The site on bacterial large ribosomal subunit protein uL24 posed a problem of mixed chemistry. Its strands and loops placed aliphatic side chains and exposed backbone beside both acidic and basic residues, so a binder had to cover nonpolar surface while accommodating polar groups close by. The binder here was a nanobody (VHH). Nothing was tested in the laboratory: the structures and all changes in binding were computed predictions.

Target sequence: MKIKKGDEVIVIAGKDKGATGKVKKALPKEQRVIVEGVNLIKKHKKANQAGGQQGEVVTLEAPIHVSNVALLEDGRPTRVGYRFKEDGTKVRISRRTGKEI

Starting nanobody: QLQLVESGGGLVQAGGSMRLSCAASGTGRPFFMGWHRQAPGKQRELVARITRTVPDYDDSVKGRFTISRDNTKNTVYLQMNSLKVEDTAVYYCAAEVLDPRNPYEVETYWGQGTQVTVSS

Predicted starting complex, target first:
């Protein structure tokens, strides 16, 4: 998957367009990522009946599809390409600069 | 389209402090906002920039300047401490938005500039 954990990304489509953040988690099977501070949702946790605790509302980052984000290279959105090195290793490159990511 | 209005410049003695403000108005949602400066006879140089939350500084101002941003107002601030005569320049606000036709391109908008003069 072209986007990996730890990448800095910008949202290029949808309700959070223009938001930036670091990828907390990659979900390759879904082609989705969880990005810090992006796609925030509120989830109501049910109260524990035995514990007597009140229910609460938590805010968490929901997954976002990788087609809706772009990798940030030096603060600029870039498309991800790939290159094989002489030893056969496949590495990500920036299509904007041609440099290894 | 964005319009950027700087405020807060002026005259200050070396060692003093000053705070600049820049408000963005119009359509578009900048992903970067920041400050550049241009001293007489020199090229415009980046001073500081910030995404929604993460600042980045030129080495010459680290530890002395602090950039911050209020995303609800599309306003960026530059707190300048321990000012030196060499900080004298016109300070320009900048904002970068994704190009609406191609999100892998950016458009940069500039303010009119505000003069900061540091006297010895």
């Amino acid at each position: 998957m072209k986007i990996k954990k730890g990448d800095e990304v910008i949202v290029i489509a949808g309700k959070d367009k223009g938001a930036t953040g670091k990828v907390k988690k990659a979900l390759p099977k879904e082609q989705r990522v969880i990005v810090e501070g992006v796609n925030l949702i509120k989830k109501h946790k049910k109260a524990n009946q035995a514990g007597g605790q009140q229910g609460e509302v938590v805010t968490l980052e929901a997954p976002i599809h990788v087609s809706n984000v772009a990798l940030l290279e030096d603060g600029r959105p870039t498309r991800v390409g790939y290159r094989f090195k002489e030893d056969g290793t496949k590495v990500r490159i920036s299509r904007r600069t041609g440099k290894e990511i | 389209q964005l319009q950027l209005v700087e405020s807060g410049g002026g005259l200050v003695q070396a060692g003093g402090s000053m705070r600049l403000s820049c408000a963005a108005s119009g359509t578009g949602r900048p992903f970067f906002m920041g400050w550049h400066r241009q001293a007489p006879g020199k090229q415009r140089e980046l001073v500081a920039r910030i995404t929604r939350t993460v600042p980045d500084y030129d080495d010459s101002v680290k530890g002395r300047f602090t950039i911050s941003r209020d995303n609800t107002k599309n306003t960026v601030y530059l707190q300048m401490n321990s000012l030196k005569v060499e900080d004298t320049a016109v300070y320009y606000c900048a904002a970068e938005v994704l190009d609406p036709r191609n999100p892998y391109e950016v458009e940069t908008y500039w303010g009119q500039g505000t003069q900061v003069t540091v006297s010895s």

Residues are numbered sequentially along each chain, without an antibody numbering scheme, and all mutations are in the nanobody. In the starting model, CDR3 supplied most of the contacts. Its L98, P103, Y104 and V106 covered a patch including target I10, I12 and P77, and its E96 paired with target R76. F31 in CDR1 and R52 in CDR2 also reached the target.

The first design carried R52Q+E96Y, replacing the arginine that rested on target A19 and the glutamate that formed the salt bridge with target R76. Predicted binding was stronger, and this became the best design so far, with both mutations carried forward. Q52 only grazed target G18, A19 and T20, while Y96 made no lasting contact. The salt bridge was evidently dispensable here, but the contacts did not explain the gain, and neither mutation could be credited alone.

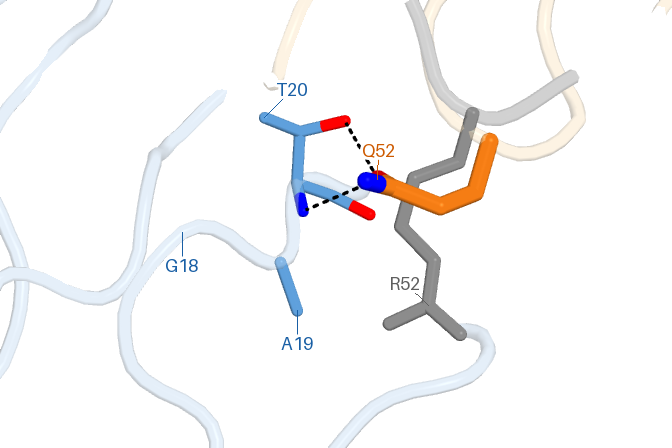
R52Q beside target G18, A19 and T20, with the old side chain in gray, the new one in orange and target residues in blue. Here and below, any dashes link polar atoms that lie close in one sampled model; the text follows the consensus of the predictions, so the two can differ.

F31L+V106Y was built on that background, where nanobody F31 lay against target I10 and T20, and V106 against target P77. The pair made predicted binding far weaker. The nanobody could not be placed reliably, leaving no new contacts to interpret. Losing the ring at 31 may have uncovered nonpolar surface, or tyrosine may have been too bulky at 106.

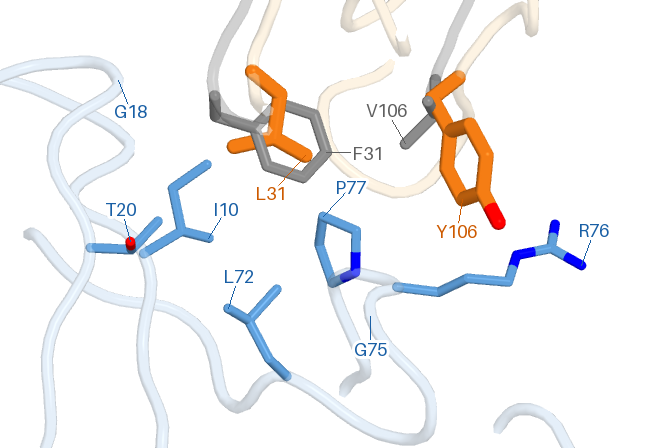
F31L+V106Y, with target residues including I10, T20 and P77.

L98P+Y104F altered two CDR3 residues. L98 had touched target I10, K17 and P77, while Y104 had spread across target I12, A70, P77, T78 and R79. Predicted binding was much weaker than for the best design so far, and the bound arrangement was uncertain. Proline restricts the backbone and could have bent the loop, while phenylalanine lacks the tyrosine hydroxyl. Either change might have been responsible.

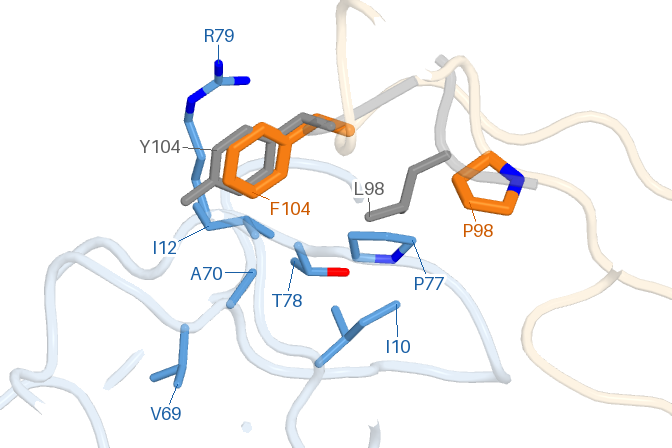
L98P+Y104F among target I10, I12, A70, P77 and their neighbours.

In T51D+L98Y, aspartate replaced the CDR2 threonine that met target T20, and tyrosine replaced the leucine on target I10, K17 and P77. The result was far weaker predicted binding, with no trustworthy model of the complex. A new negative charge near target E8 could have been repelled, and the large ring may not have fitted the space that leucine had occupied.

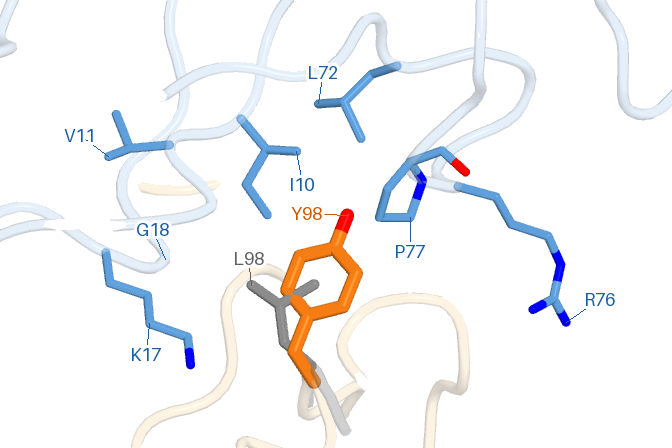
L98Y laid onto the earlier design's pose, near target I10, K17 and P77.

Q52F changed only the glutamine that brushed target G18, A19 and T20. Predicted binding became weaker. The phenylalanine found no stable contact with the target, which suggested that this stretch of small residues offered no pocket for a large nonpolar ring.

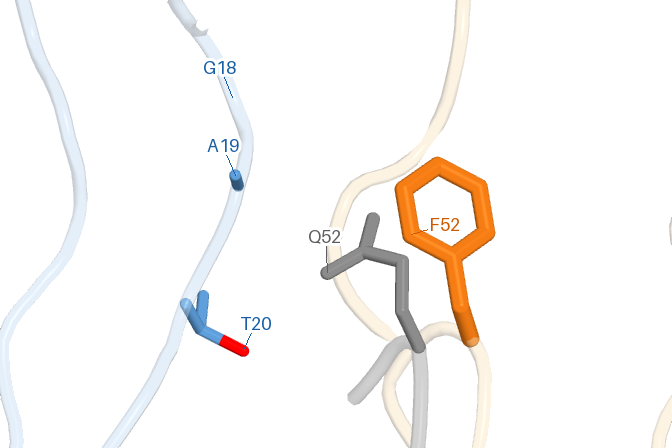
Q52F alongside target G18, A19 and T20.

Y104L put a branched aliphatic side chain in place of the ring that covered target I12, A70 and P77 through R79. This mutation alone left predicted binding far weaker, and the nanobody's position was unresolved. Hydrophobic character was apparently not enough at 104. The broad, flat tyrosine probably spanned these target residues in a way that leucine could not.

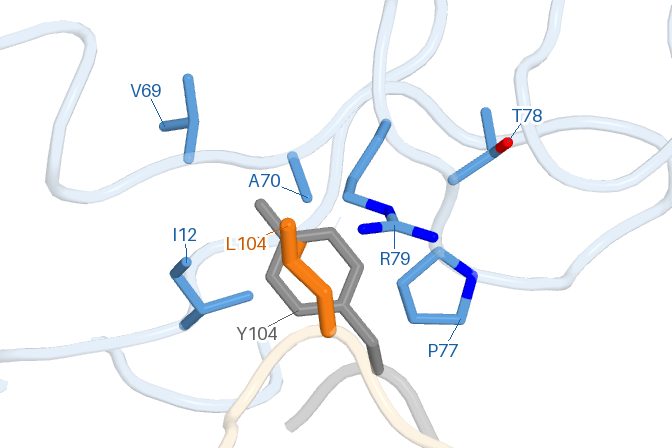
Y104L with target I12, V69, A70, P77, T78 and R79.

The next design, T51E+P103G, replaced the threonine next to target T20 and the proline resting on target I12. It was predicted to bind much more weakly, and no dependable contacts emerged. Glutamate, like aspartate before it, would have brought an acid near target E8. However, glycine also removed a nonpolar contact and may have loosened CDR3, so the loss could not be assigned to charge alone.

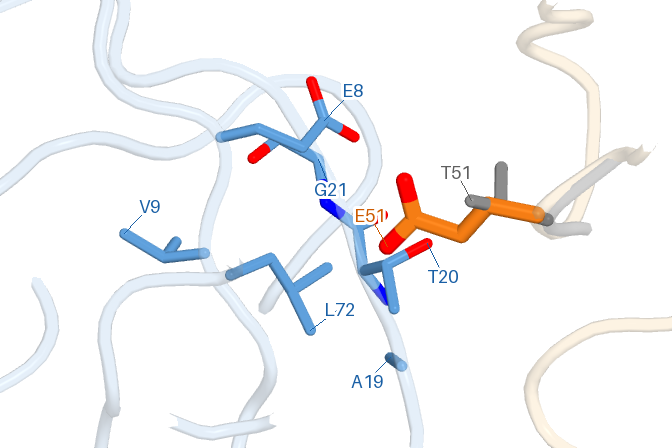
T51E superimposed on the earlier design's pose, near target E8, T20 and L72.

L98V shortened by one carbon the side chain that lay on target I10, K17 and P77. Predicted binding was far weaker, and the model settled on no clear binding mode. Valine branches closer to the backbone and probably could not reach the same surface. Together with the proline and tyrosine designs, this suggested that position 98 depended on the particular length and shape of leucine.

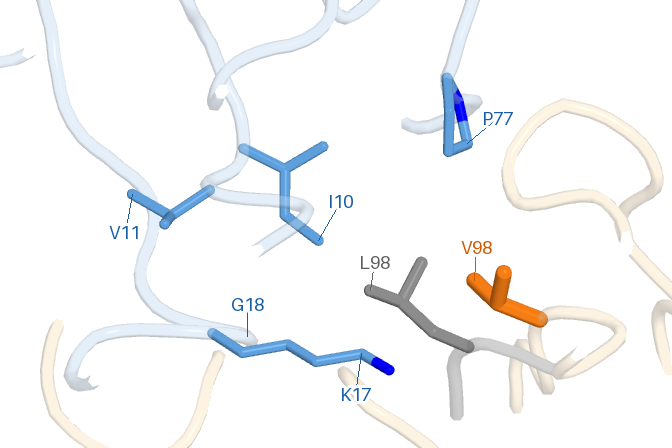
L98V near target I10, V11, K17, G18 and P77.

R49K+Q52M changed two CDR2 residues. R49 had leaned on target D74 and hydrogen-bonded to its backbone, while Q52 had lightly touched target G18, A19 and T20. Weaker predicted binding followed, with a complex too uncertain to read. Lysine kept the positive charge but may have missed the reach and hydrogen-bonding geometry of arginine. The loss of the polar amide at 52 could also have contributed.

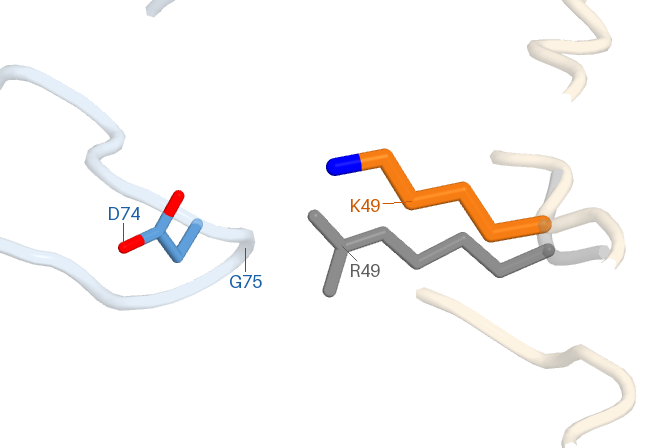
R49K next to target D74 and G75.

F31D+Q52H exchanged the ring on target I10 and T20 for an acid, and the glutamine skimming target G18, A19 and T20 for histidine. Compared with the best design so far, predicted binding was much weaker. No reliable structure resulted, but a carboxylate would have been a poor partner for the target's isoleucine. The effect of the histidine could not be separated out.

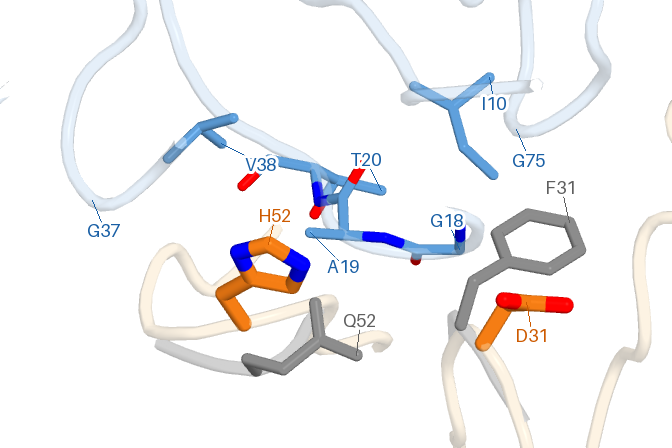
F31D+Q52H laid onto the earlier design's pose, with target residues including I10, G18, A19 and T20.

Q52N kept the amide but shortened the side chain at the edge of target G18, A19 and T20. Predicted binding was essentially unchanged, and Q52 was retained. N52 had no persistent target contact, so the glutamine's light touch probably contributed little. Since phenylalanine had also lacked contact and fared worse, modest size or polarity may have mattered more here.

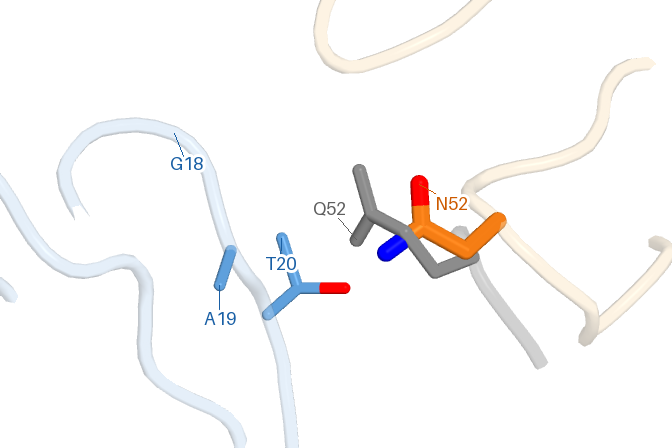
Q52N beside target G18, A19 and T20.

F31H+R49Y replaced both the phenylalanine against target I10 and T20 and the arginine bonded to the backbone of target D74. Predicted binding came out far weaker, without a well-defined complex. Histidine is smaller and more polar than phenylalanine and may have covered target I10 poorly. Tyrosine at 49 also gave up a positive charge beside an acidic target residue.

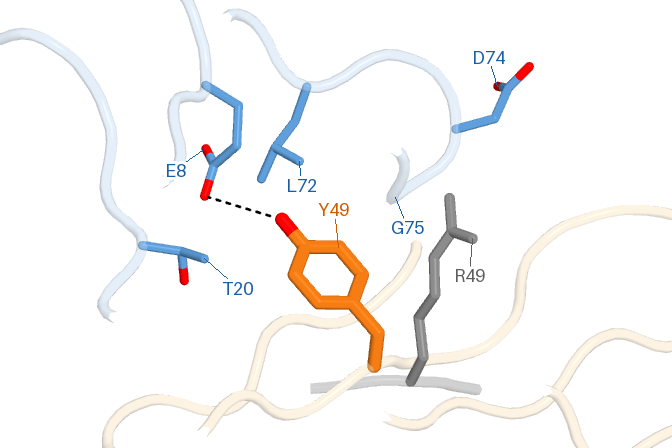
R49Y with target E8, T20, L72, D74 and G75.

F31S placed a small hydroxyl side chain where the ring had met target I10 and T20. The single change made predicted binding much weaker, and the docking was again uncertain. This isolated position 31 as important. The likely cause was lost ring packing, which also fitted the paired designs carrying leucine, aspartate or histidine there.

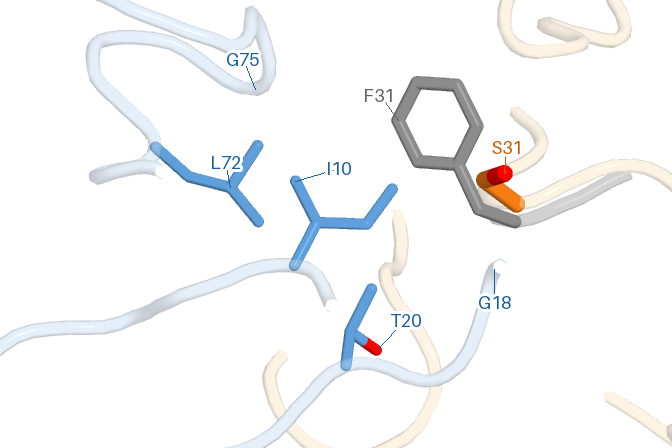
F31S near target I10, G18, T20, L72 and G75.

Q52S+Y104N shrank the glutamine bordering target G18, A19 and T20 and the tyrosine lying across target I12, A70 and P77 through R79. Binding was predicted to be far weaker, and new contacts could not be assigned. As with Y104L, removal of the broad ring was a plausible cause, although serine at 52 was never examined alone.

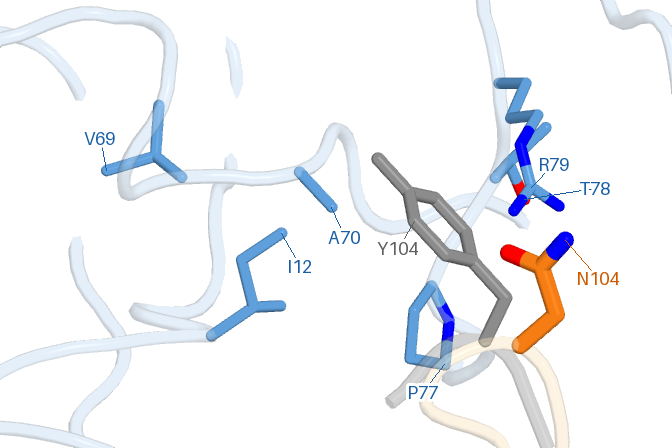
Y104N superimposed on the earlier design's pose, with target I12, A70, P77, R79 and their neighbours.

D99G removed the side chain of a CDR3 aspartate that had no steady contact with the target. Predicted binding was stronger, and D99G joined R52Q+E96Y in the best design so far. G99 just reached target K17, and nanobody F31 gained packing against target G18. These small changes did not fully explain the result. Glycine may have let the loop settle more comfortably, or removing the charge may have helped.

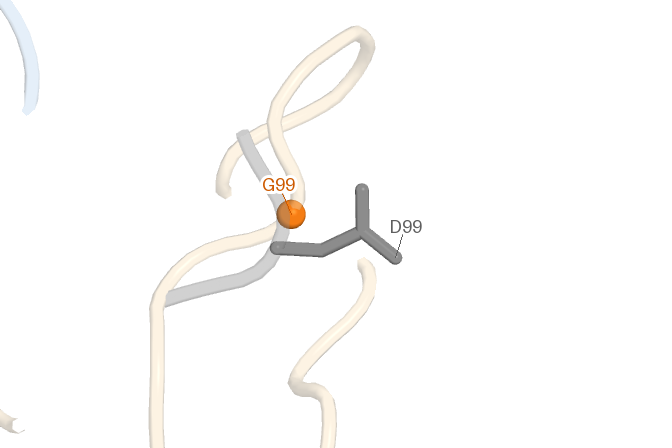
D99G, with no target residue close enough to be drawn.

F31Y+F32Q was made on this new background, in which nanobody F31 touched target I10 and G18, and F32 lay on target G75. Predicted binding was far stronger, and both mutations were kept. Y31 packed against target I10 and T20 and hydrogen-bonded to the backbone of target G75. Q32 preserved the contact with that glycine and also hydrogen-bonded to its backbone. Glycine leaves its backbone accessible, so the pair plausibly satisfied exposed polar groups while keeping a ring on target I10.

Contacts also shifted elsewhere in the nanobody. R49 gained packing on target D74, T51 a hydrogen bond to target E8, and Q52 a backbone hydrogen bond to target T20, while L98 lost contact with target P77. The gain could not be divided between the two mutations and these wider adjustments.

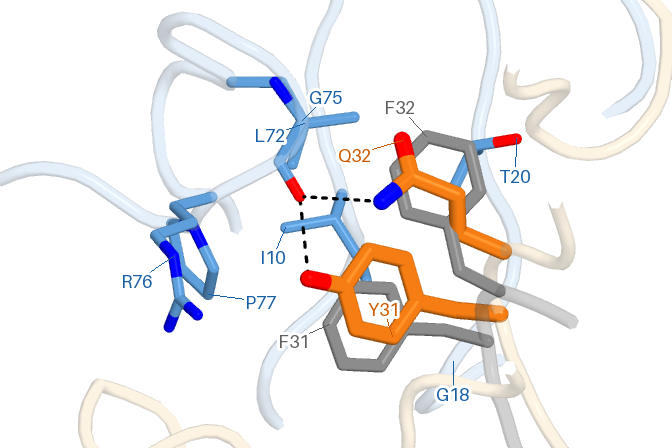
F31Y+F32Q with target residues including I10, G18, T20 and G75.

The best design overall was F31Y+F32Q+R52Q+E96Y+D99G. Its predicted binding was far stronger than that of the starting nanobody, and its interface was modelled with confidence.

Final sequence: QLQLVESGGGLVQAGGSMRLSCAASGTGRPYQMGWHRQAPGKQRELVARITQTVPDYDDSVKGRFTISRDNTKNTVYLQMNSLKVEDTAVYYCAAYVLGPRNPYEVETYWGQGTQVTVSS

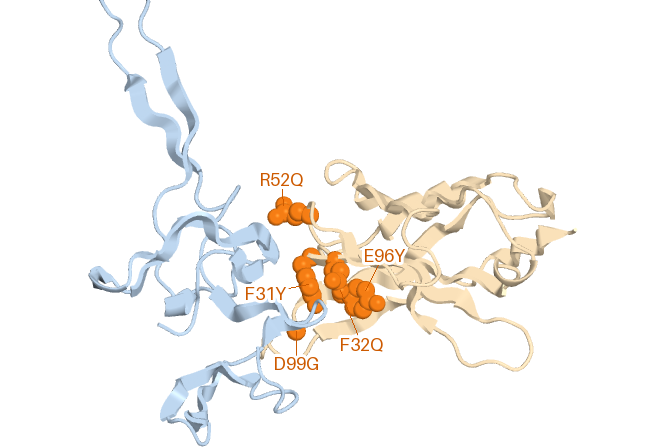
The whole final complex, with the target in pale blue, the nanobody in pale orange and side chains that differ from the start as orange spheres.

For this target, the predictions favored a closely fitted nonpolar core bordered by hydrogen bonds. On the nanobody, the core called for a six-membered aromatic ring at 31 over target I10, leucine at 98 against target I10 and K17, and tyrosine at 104 across target I12, A70 and P77 through R79. Nanobody P103 and V106 completed the packing, although neither was varied alone. At the border, the favored combination was Y31 with Q32 at the backbone of target G75, R49 in a salt bridge with target D74, T51 bonded to target E8 with V54 packed alongside, and a modest amide side chain at 52 near target T20. Glycine was preferred to aspartate at 99, and the salt bridge from 96 was not required.

The predictions argued most directly against removing the ring at 31 or 104, shortening the leucine at 98, and placing a large nonpolar ring at 52. Acids at 51 and replacements for R49 also looked unfavorable, but that evidence came only from paired mutations.